A glutamate on a helix of the addiction module toxin RelE, from Bacillales, is the most distinctive residue of this site: in the starting model, a nanobody wraps its CDR2 backbone around it. Beside it lies a largely hydrophobic patch between the target's helices and a strand.

Target sequence: MEKKFEVVFIEEAKKEYRKLDGSVKKLVNVALAKLEVRADELGEDLTSKHGINLIGCRKIKFRNAGIRIVYRIVGNKTEIAEIITIGKREDNEVYKIAAKRLNIPESQ

Starting nanobody: QVQLVESGGGLVQPGRSLRLSCAASGYSLSLSSTAWYRQAPGKQRELVASIGAFGGTIYADSVKGRFTISRDNGKNTVYLQMNSLKPEDTAVYYCNVPRENYWGQGTQVTVSS

Predicted structure:
């Protein structure tokens, strides 16, 4: 598969990735490999929810494992899929953590 | 200290194959992109191939179908399999971690009769 996106981790997300157990990490690795090819076609676009503006971010949910990945696409012609959070989290918690890591104010 | 060490270069006849290796120490290649660049005499350094942390690849048009980039995370090593070599592939080949701007010292590949 031809890579179109560079998958990178912010430091907090890198730590979360390293803590994943082996079976969950395998599921996450499949999703991250797909992001290298088509990050702009995957994931659910995030919006303003829970008093937090995350426009520009996307979420992938593994419903049976309860795992969520939040990422954003940055860069111009060289596309980067930057991983912001990985782990078992509720939706409102995911929004708050991602906003904190991106220094986005909670109110709009 | 981070070190990238390329090996596997040499002199070969057109149509033959070489496999280059880039072994890293002091840095894990598993969560980053690694690239091969080459520089021929009198030319600018150019991207040959890149492999992402999760296996996605890019190839220069001039090497598509002939070269294959791969990674062995257990050996912390990236490879470039070069098949059907041509004289225009003659260059010094460099291993690179673009995000950190780490470079190896290069390995010479010469394709000549």
């Amino acid at each position: 598969m031809e890579k179109k996106f560079e998958v990178v981790f912010i430091e907090e997300a890198k730590k979360e990735y390293r803590k994943l157990d082996g079976s969950v990490k395998k599921l996450v690795n499949v999703a991250l490999a797909k992001l290298e090819v088509r990050a702009d076609e995957l994931g659910e676009d995030l919006t303003s929810k829970h008093g937090i503006n995350l426009i520009g971010c996307r979420k992938i949910k593994f419903r049976n494992a309860g795992i969520r990945i939040v990422y954003r696409i940055v860069g111009n012609k060289t596309e980067i899929a930057e991983i912001i959070t990985i782990g078992k989290r509720e939706d409102n918690e995911v929004y708050k953590i991602a906003a904190k890591r991106l220094n986005i104010p909670e109110s709009q | 200290q981070v070190q990238l060490v390329e090996s596997g270069g040499g002199l070969v006849q057109p149509g033959r194959s070489l496999r280059l290796s880039c072994a890293a120490s002091g840095y894990s290649l598993s969560l980053s992109s690694t690239a091969w660049y080459r520089q021929a005499p009198g030319k600018q350094r150019e991207l040959v191939a890149s492999i992402g942390a999760f296996g996605g690849t890019i190839y220069a048009d001039s090497v598509k179908g002939r070269f294959t980039i791969s990674r062995d995370n257990g050996k912390n090593t990236v490879y470039l399999q070069m098949n059907s070599l041509k004289p225009e592939d003659t260059a010094v080949y460099y291993c690179n971690v673009p995000r950190e701007n780490y470079w190896g010292q290069g390995t010479q590949v010469t394709v000549s009769s």

Every structure here is predicted, and every effect comes from comparing computed interfaces rather than from measurement. Numbering runs sequentially along each chain and follows no antibody scheme. Each design is made from the baseline, the best design so far.

## Position 50

The first design mutates binder serine 50 to tyrosine, at a CDR2 position that grazes target Lys3. The predicted loss is large. No reliable pose emerges, so crowding by the ring is only a possible cause.

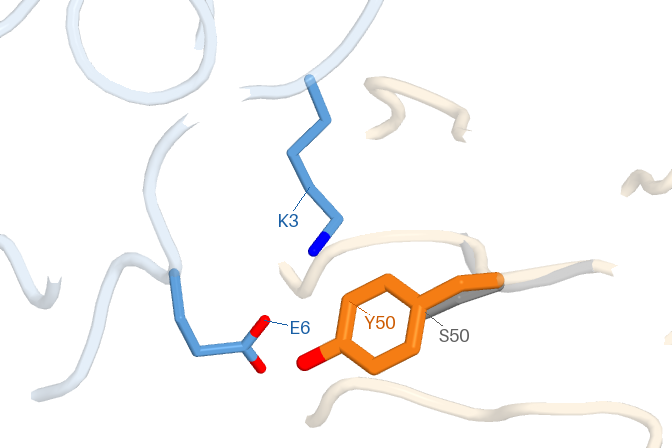
Serine 50 to tyrosine, overlaid on the earlier pose near target Lys3 and Glu6, with the old side chain gray, the new one orange and target residues blue. Here and below, any dashes link polar atoms that lie close in one sampled model; the text follows the consensus of the predictions, so the two can differ.

## An aromatic at 56

Binder glycine 56, whose backbone hydrogen-bonds to that central target glutamate, Glu36, is mutated to tryptophan. The modelled interaction gets much weaker. The nanobody cannot be placed with confidence, perhaps because the turn has no room for an indole.

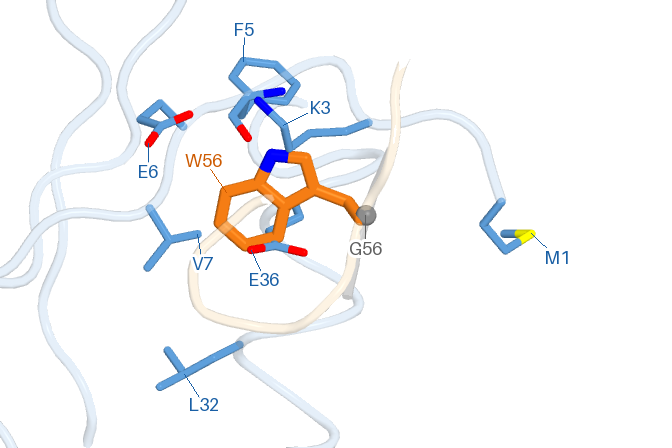
Glycine 56 to tryptophan, overlaid on the earlier pose near target Lys3, Phe5 and Glu36.

## Positions 54 and 57

This design mutates binder phenylalanine 54 to leucine and threonine 57 to valine. The ring lies against target Val7, Phe9, Tyr17, Asn29, Leu32, Ala33 and Glu36, while Thr57 pairs backbone to backbone with target Lys3. Together the mutations are predicted to destabilize the complex severely. With no dependable pose, their contributions cannot be separated.

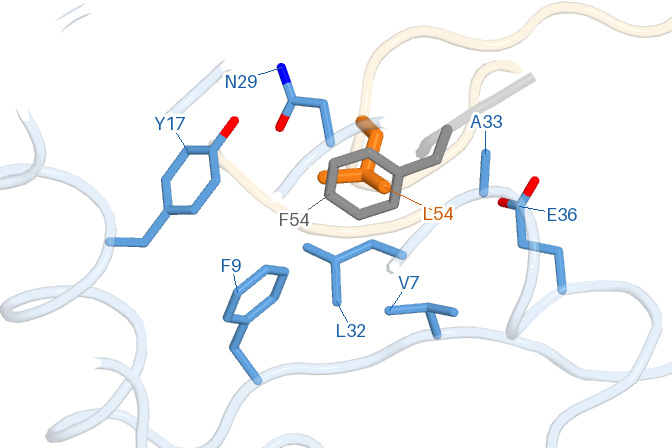
Phenylalanine 54 to leucine, among target Val7, Phe9, Tyr17 and Leu32.

## An acid at 56

Mutating binder glycine 56 to glutamate adds a charge where the backbone bonds to target Glu36. A large predicted loss follows, and the pose is unresolved. Repulsion from Glu36 is plausible, although the tryptophan result suggests that size also matters.

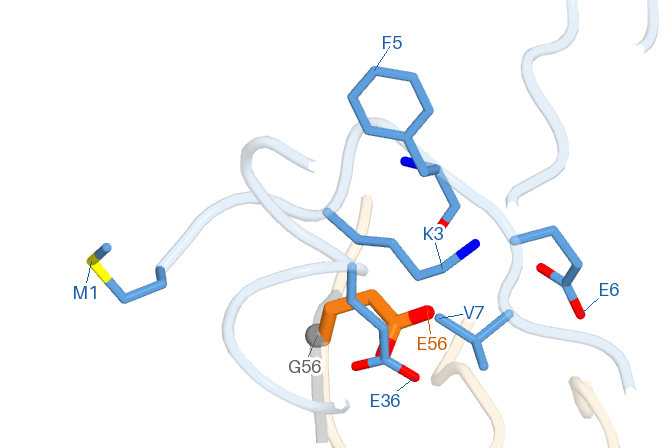
Glycine 56 to glutamate, overlaid on the earlier pose near target Lys3 and Glu36.

## Position 31

In CDR1, leucine 31 rests against target Lys14 and Tyr17, and is mutated to isoleucine. The modelled interaction becomes far weaker, with no trustworthy pose. Since the two residues are isomers, the likely issue is shape, as isoleucine branches closer to the backbone.

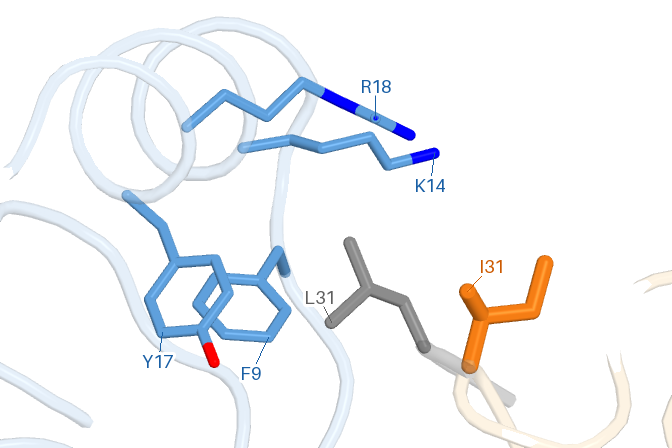
Leucine 31 to isoleucine, beside target Phe9, Lys14, Tyr17 and Arg18.

## Positions 54 and 58

Binder phenylalanine 54 to leucine, in the hydrophobic patch, now accompanies isoleucine 58 to threonine, which replaces a side chain lying against target Lys3. The result is a clear predicted loss.

Leu54 retains target Val7, Phe9, Leu32 and Glu36 but no longer reaches Tyr17, Asn29 or Ala33, and Thr58 makes no lasting contact. The CDR2 backbone also loses its hydrogen bonds to Glu36. New contacts from binder Ser32, Ala53 and Arg99 to target Lys14, Phe9 and Glu82, respectively, do not compensate. The ring may both fill the patch and position the loop, though neither mutation is tested alone.

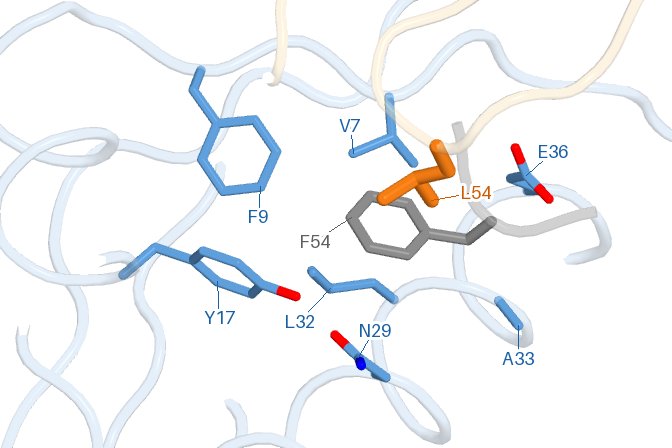
Phenylalanine 54 to leucine, with target Phe9, Tyr17, Asn29, Ala33 and Glu36.

## Positions 31 and 99

Binder leucine 31 to glutamine alters the contact with target Lys14 and Tyr17, and arginine 99 to lysine alters the CDR3 contact with target Val8. The pair is predicted to destabilize the complex greatly. No credible pose explains this, although a polar amide may substitute poorly for leucine.

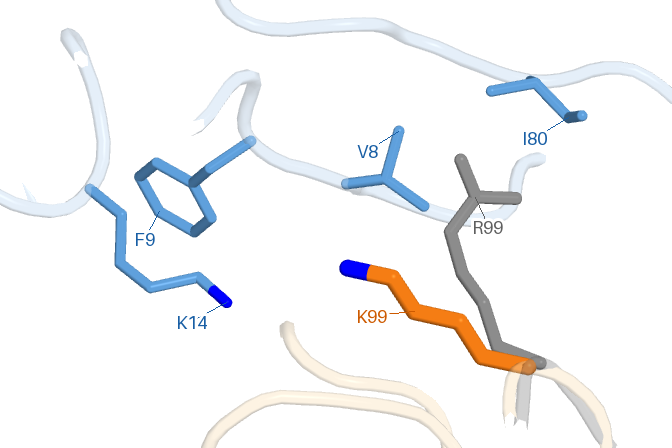
Arginine 99 to lysine, overlaid on the earlier pose near target Val8, Phe9 and Lys14.

## Positions 56 and 99

With the starting nanobody still the baseline, glycine 56 is mutated to alanine beside target Glu36, and arginine 99 to serine beside target Val8. The modelled interaction gets stronger, and both mutations are carried forward.

Ala56 keeps the backbone hydrogen bond and adds packing against target Lys3 and Glu36, whereas Ser99 only brushes Val8. Target Glu2 gains a contact with binder Ile58 and a salt bridge with framework Lys64. A methyl group may fit where larger side chains do not, but the gain belongs to the pair.

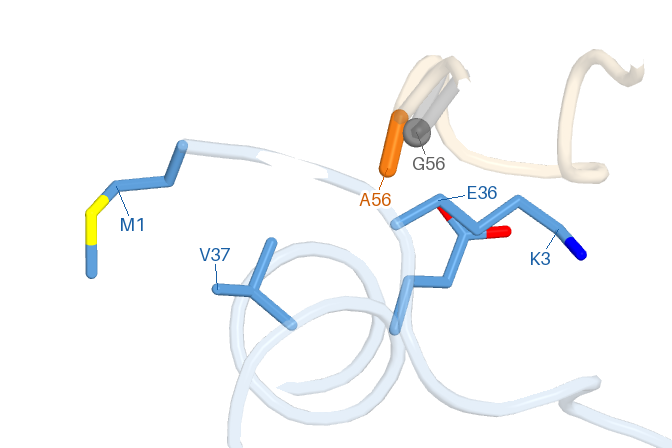
Glycine 56 to alanine, near target Met1, Lys3, Glu36 and Val37.

## Positions 56 and 57

This design returns binder alanine 56 to glycine, removing the methyl near target Lys3 and Glu36, and mutates threonine 57, the backbone partner of Lys3, to isoleucine. There is a large predicted loss. Gly56 still bonds to Glu36, but Ile57 merely skims the target's N-terminus, and the contacts with Glu2 disappear. The loop appears to lose its hold on that segment.

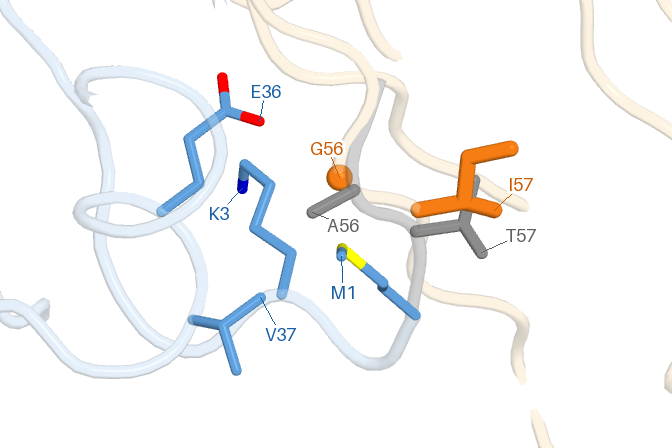
Alanine 56 to glycine and threonine 57 to isoleucine, near target Met1, Lys3 and Glu36.

## Positions 57 and 98

Binder threonine 57, paired with target Lys3, is mutated to asparagine, as is proline 98, which has no consistent target contact. The modelled interaction weakens. Asn98 gains a hydrogen bond to target Glu6, but Asn57 loses the backbone pairing. Threonine may help set the local backbone shape, although removing the proline could also carry a cost.

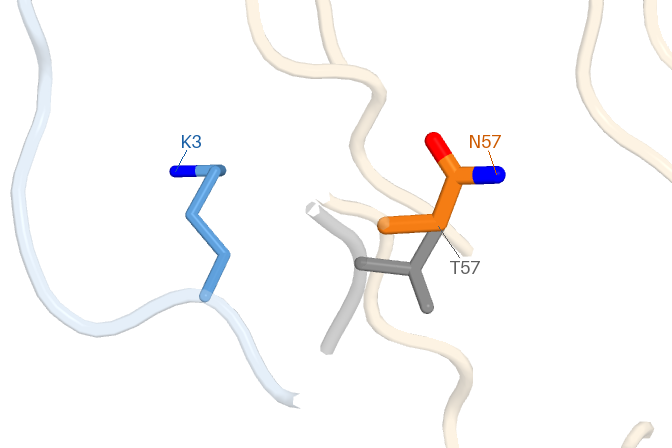
Threonine 57 to asparagine, beside target Lys3.

## Position 30

Serine 30 of CDR1, which makes no persistent contact with the target, is mutated to aspartate. This is predicted to stabilize the complex, and the design becomes the baseline. Asp30 forms a salt bridge with target Arg18, binder Leu31 extends its packing to Phe9 and Arg18, and binder Ser99 settles against Val8. The charge pair probably draws CDR1 closer to the helix.

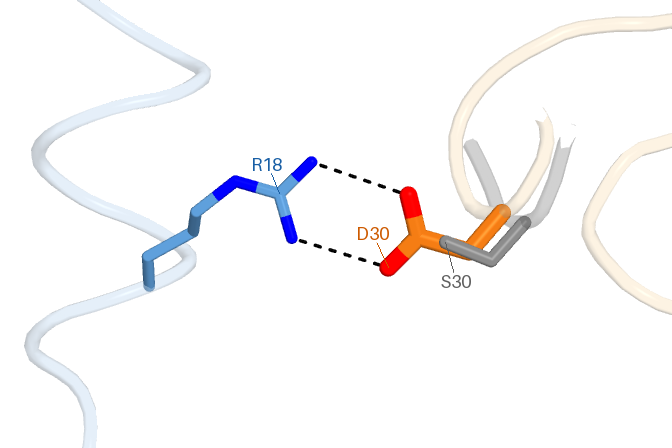
Serine 30 to aspartate, beside target Arg18.

## Position 52

Binder glycine 52, in marginal contact with target Lys3 and Glu36, is mutated to tyrosine. Predicted binding is essentially unchanged, so the baseline stands. The pose shifts, with the ring against target Lys4, Phe5, Glu6 and Glu36. Binder Thr57 now bonds to Lys4 instead of Lys3, while Ala56 loses Lys3 and Ile58 loses Glu2. Gains and losses seem to cancel.

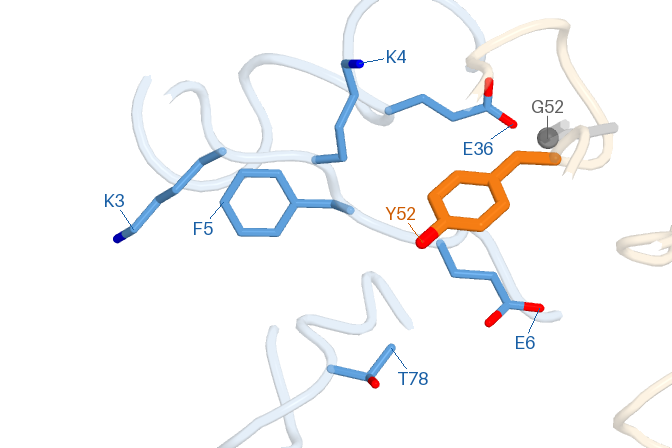
Glycine 52 to tyrosine, among target Lys3, Lys4, Phe5, Glu6 and Glu36.

## An acid at 33

Mutating binder serine 33 to aspartate replaces a hydrogen-bond partner of target Glu6. The design shows a predicted gain and is the new baseline. Asp33 lies against target Lys3 and Glu6, forming a salt bridge with the lysine. That attraction apparently outweighs the nearby negative charges of Glu6 and Glu36 and the loss of binder Ser99's packing against Val8.

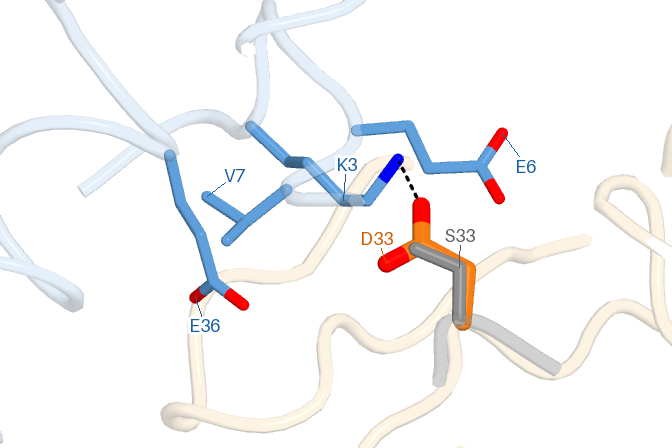
Serine 33 to aspartate, near target Lys3, Glu6 and Glu36.

## Methionine at 33

Binder aspartate 33, bridged to target Lys3, is next mutated to methionine. The modelled interaction gets much weaker. Met33 touches only target Glu6, binder Thr57 loses Lys3, and Ile58 loses Glu2 and Lys3. A small polar residue here, whether serine or aspartate, seems to accommodate the target's N-terminus better than a long nonpolar one.

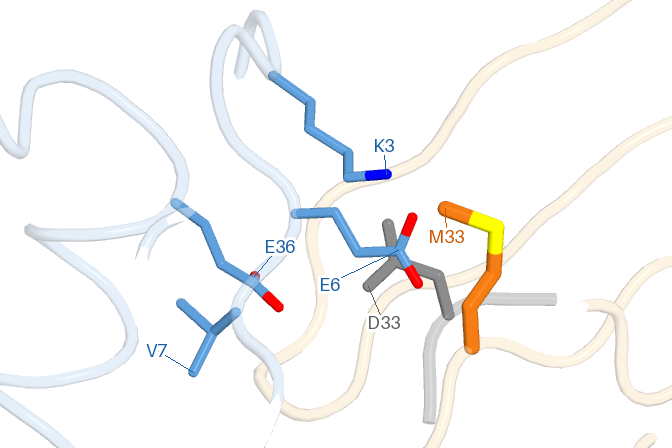
Aspartate 33 to methionine, near target Lys3, Glu6 and Glu36.

## Position 28

Binder serine 28, just within reach of target Arg18, is mutated to alanine. The predicted effect is neutral, and the mutation is not kept. Alanine sits equally loosely, suggesting that the hydroxyl contributes little.

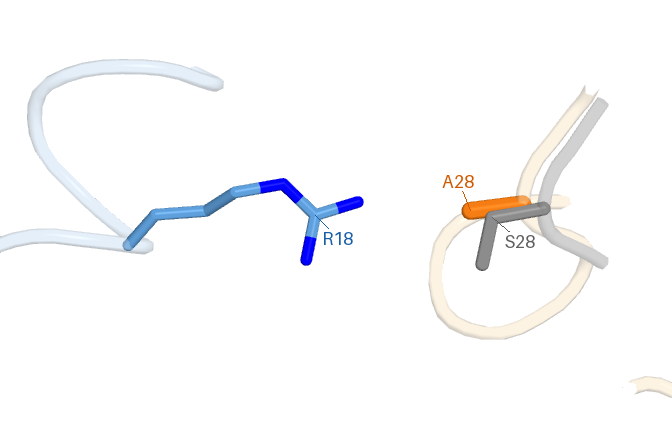
Serine 28 to alanine, beside target Arg18.

## Position 34

Binder threonine 34, which has no stable partner on the target, is mutated to valine. The modelled interaction stays about the same, and the baseline is retained. Valine is similar in shape and likewise stays out of the interface, which probably explains the result.

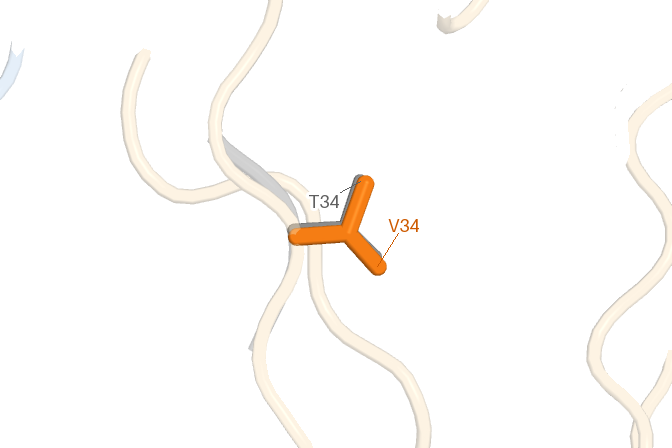
Threonine 34 to valine, with no target residue close enough to draw.

## What the site favors

The best design combines serine 30 to aspartate, serine 33 to aspartate, glycine 56 to alanine and arginine 99 to serine. Its modelled interaction is much stronger than that of the starting nanobody, and its interface is predicted with confidence.

Final nanobody: QVQLVESGGGLVQPGRSLRLSCAASGYSLDLSDTAWYRQAPGKQRELVASIGAFGATIYADSVKGRFTISRDNGKNTVYLQMNSLKPEDTAVYYCNVPSENYWGQGTQVTVSS

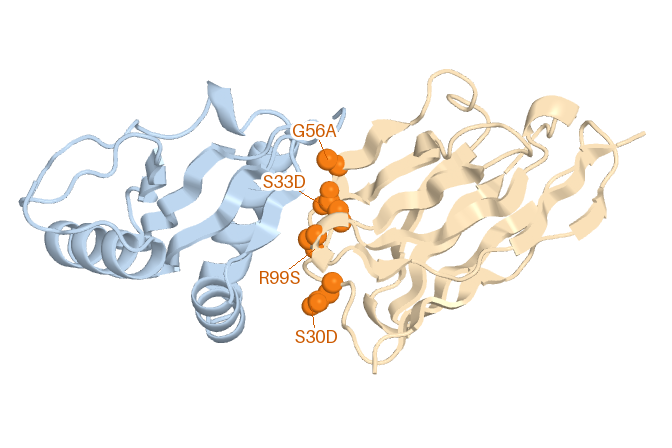
The final complex, with the target pale blue, the binder pale orange and the side chains that differ from the start as orange spheres.

The predictions favor a binder whose CDR2 backbone, from Ala53 to Ala56, surrounds target Glu36, with Phe54 filling the hydrophobic patch and Leu31 packed against Phe9, Lys14, Tyr17 and Arg18. They also favor short acidic side chains at binder positions 30 and 33, facing target Arg18 and Lys3. Binder Thr57, Ile58 and Lys64 hold the target's N-terminus, and Ser99 makes a backbone hydrogen bond with target Glu6. The evidence for Phe54, Ala56, Thr57, Ile58 and Ser99 comes only from paired mutations.

On the binder, the models argue against a large side chain at 56, tyrosine at 50, isoleucine at 31 and methionine at 33. New contacts bring no predicted gain when they come at the expense of the backbone hydrogen bonds to target Glu36 or Lys3.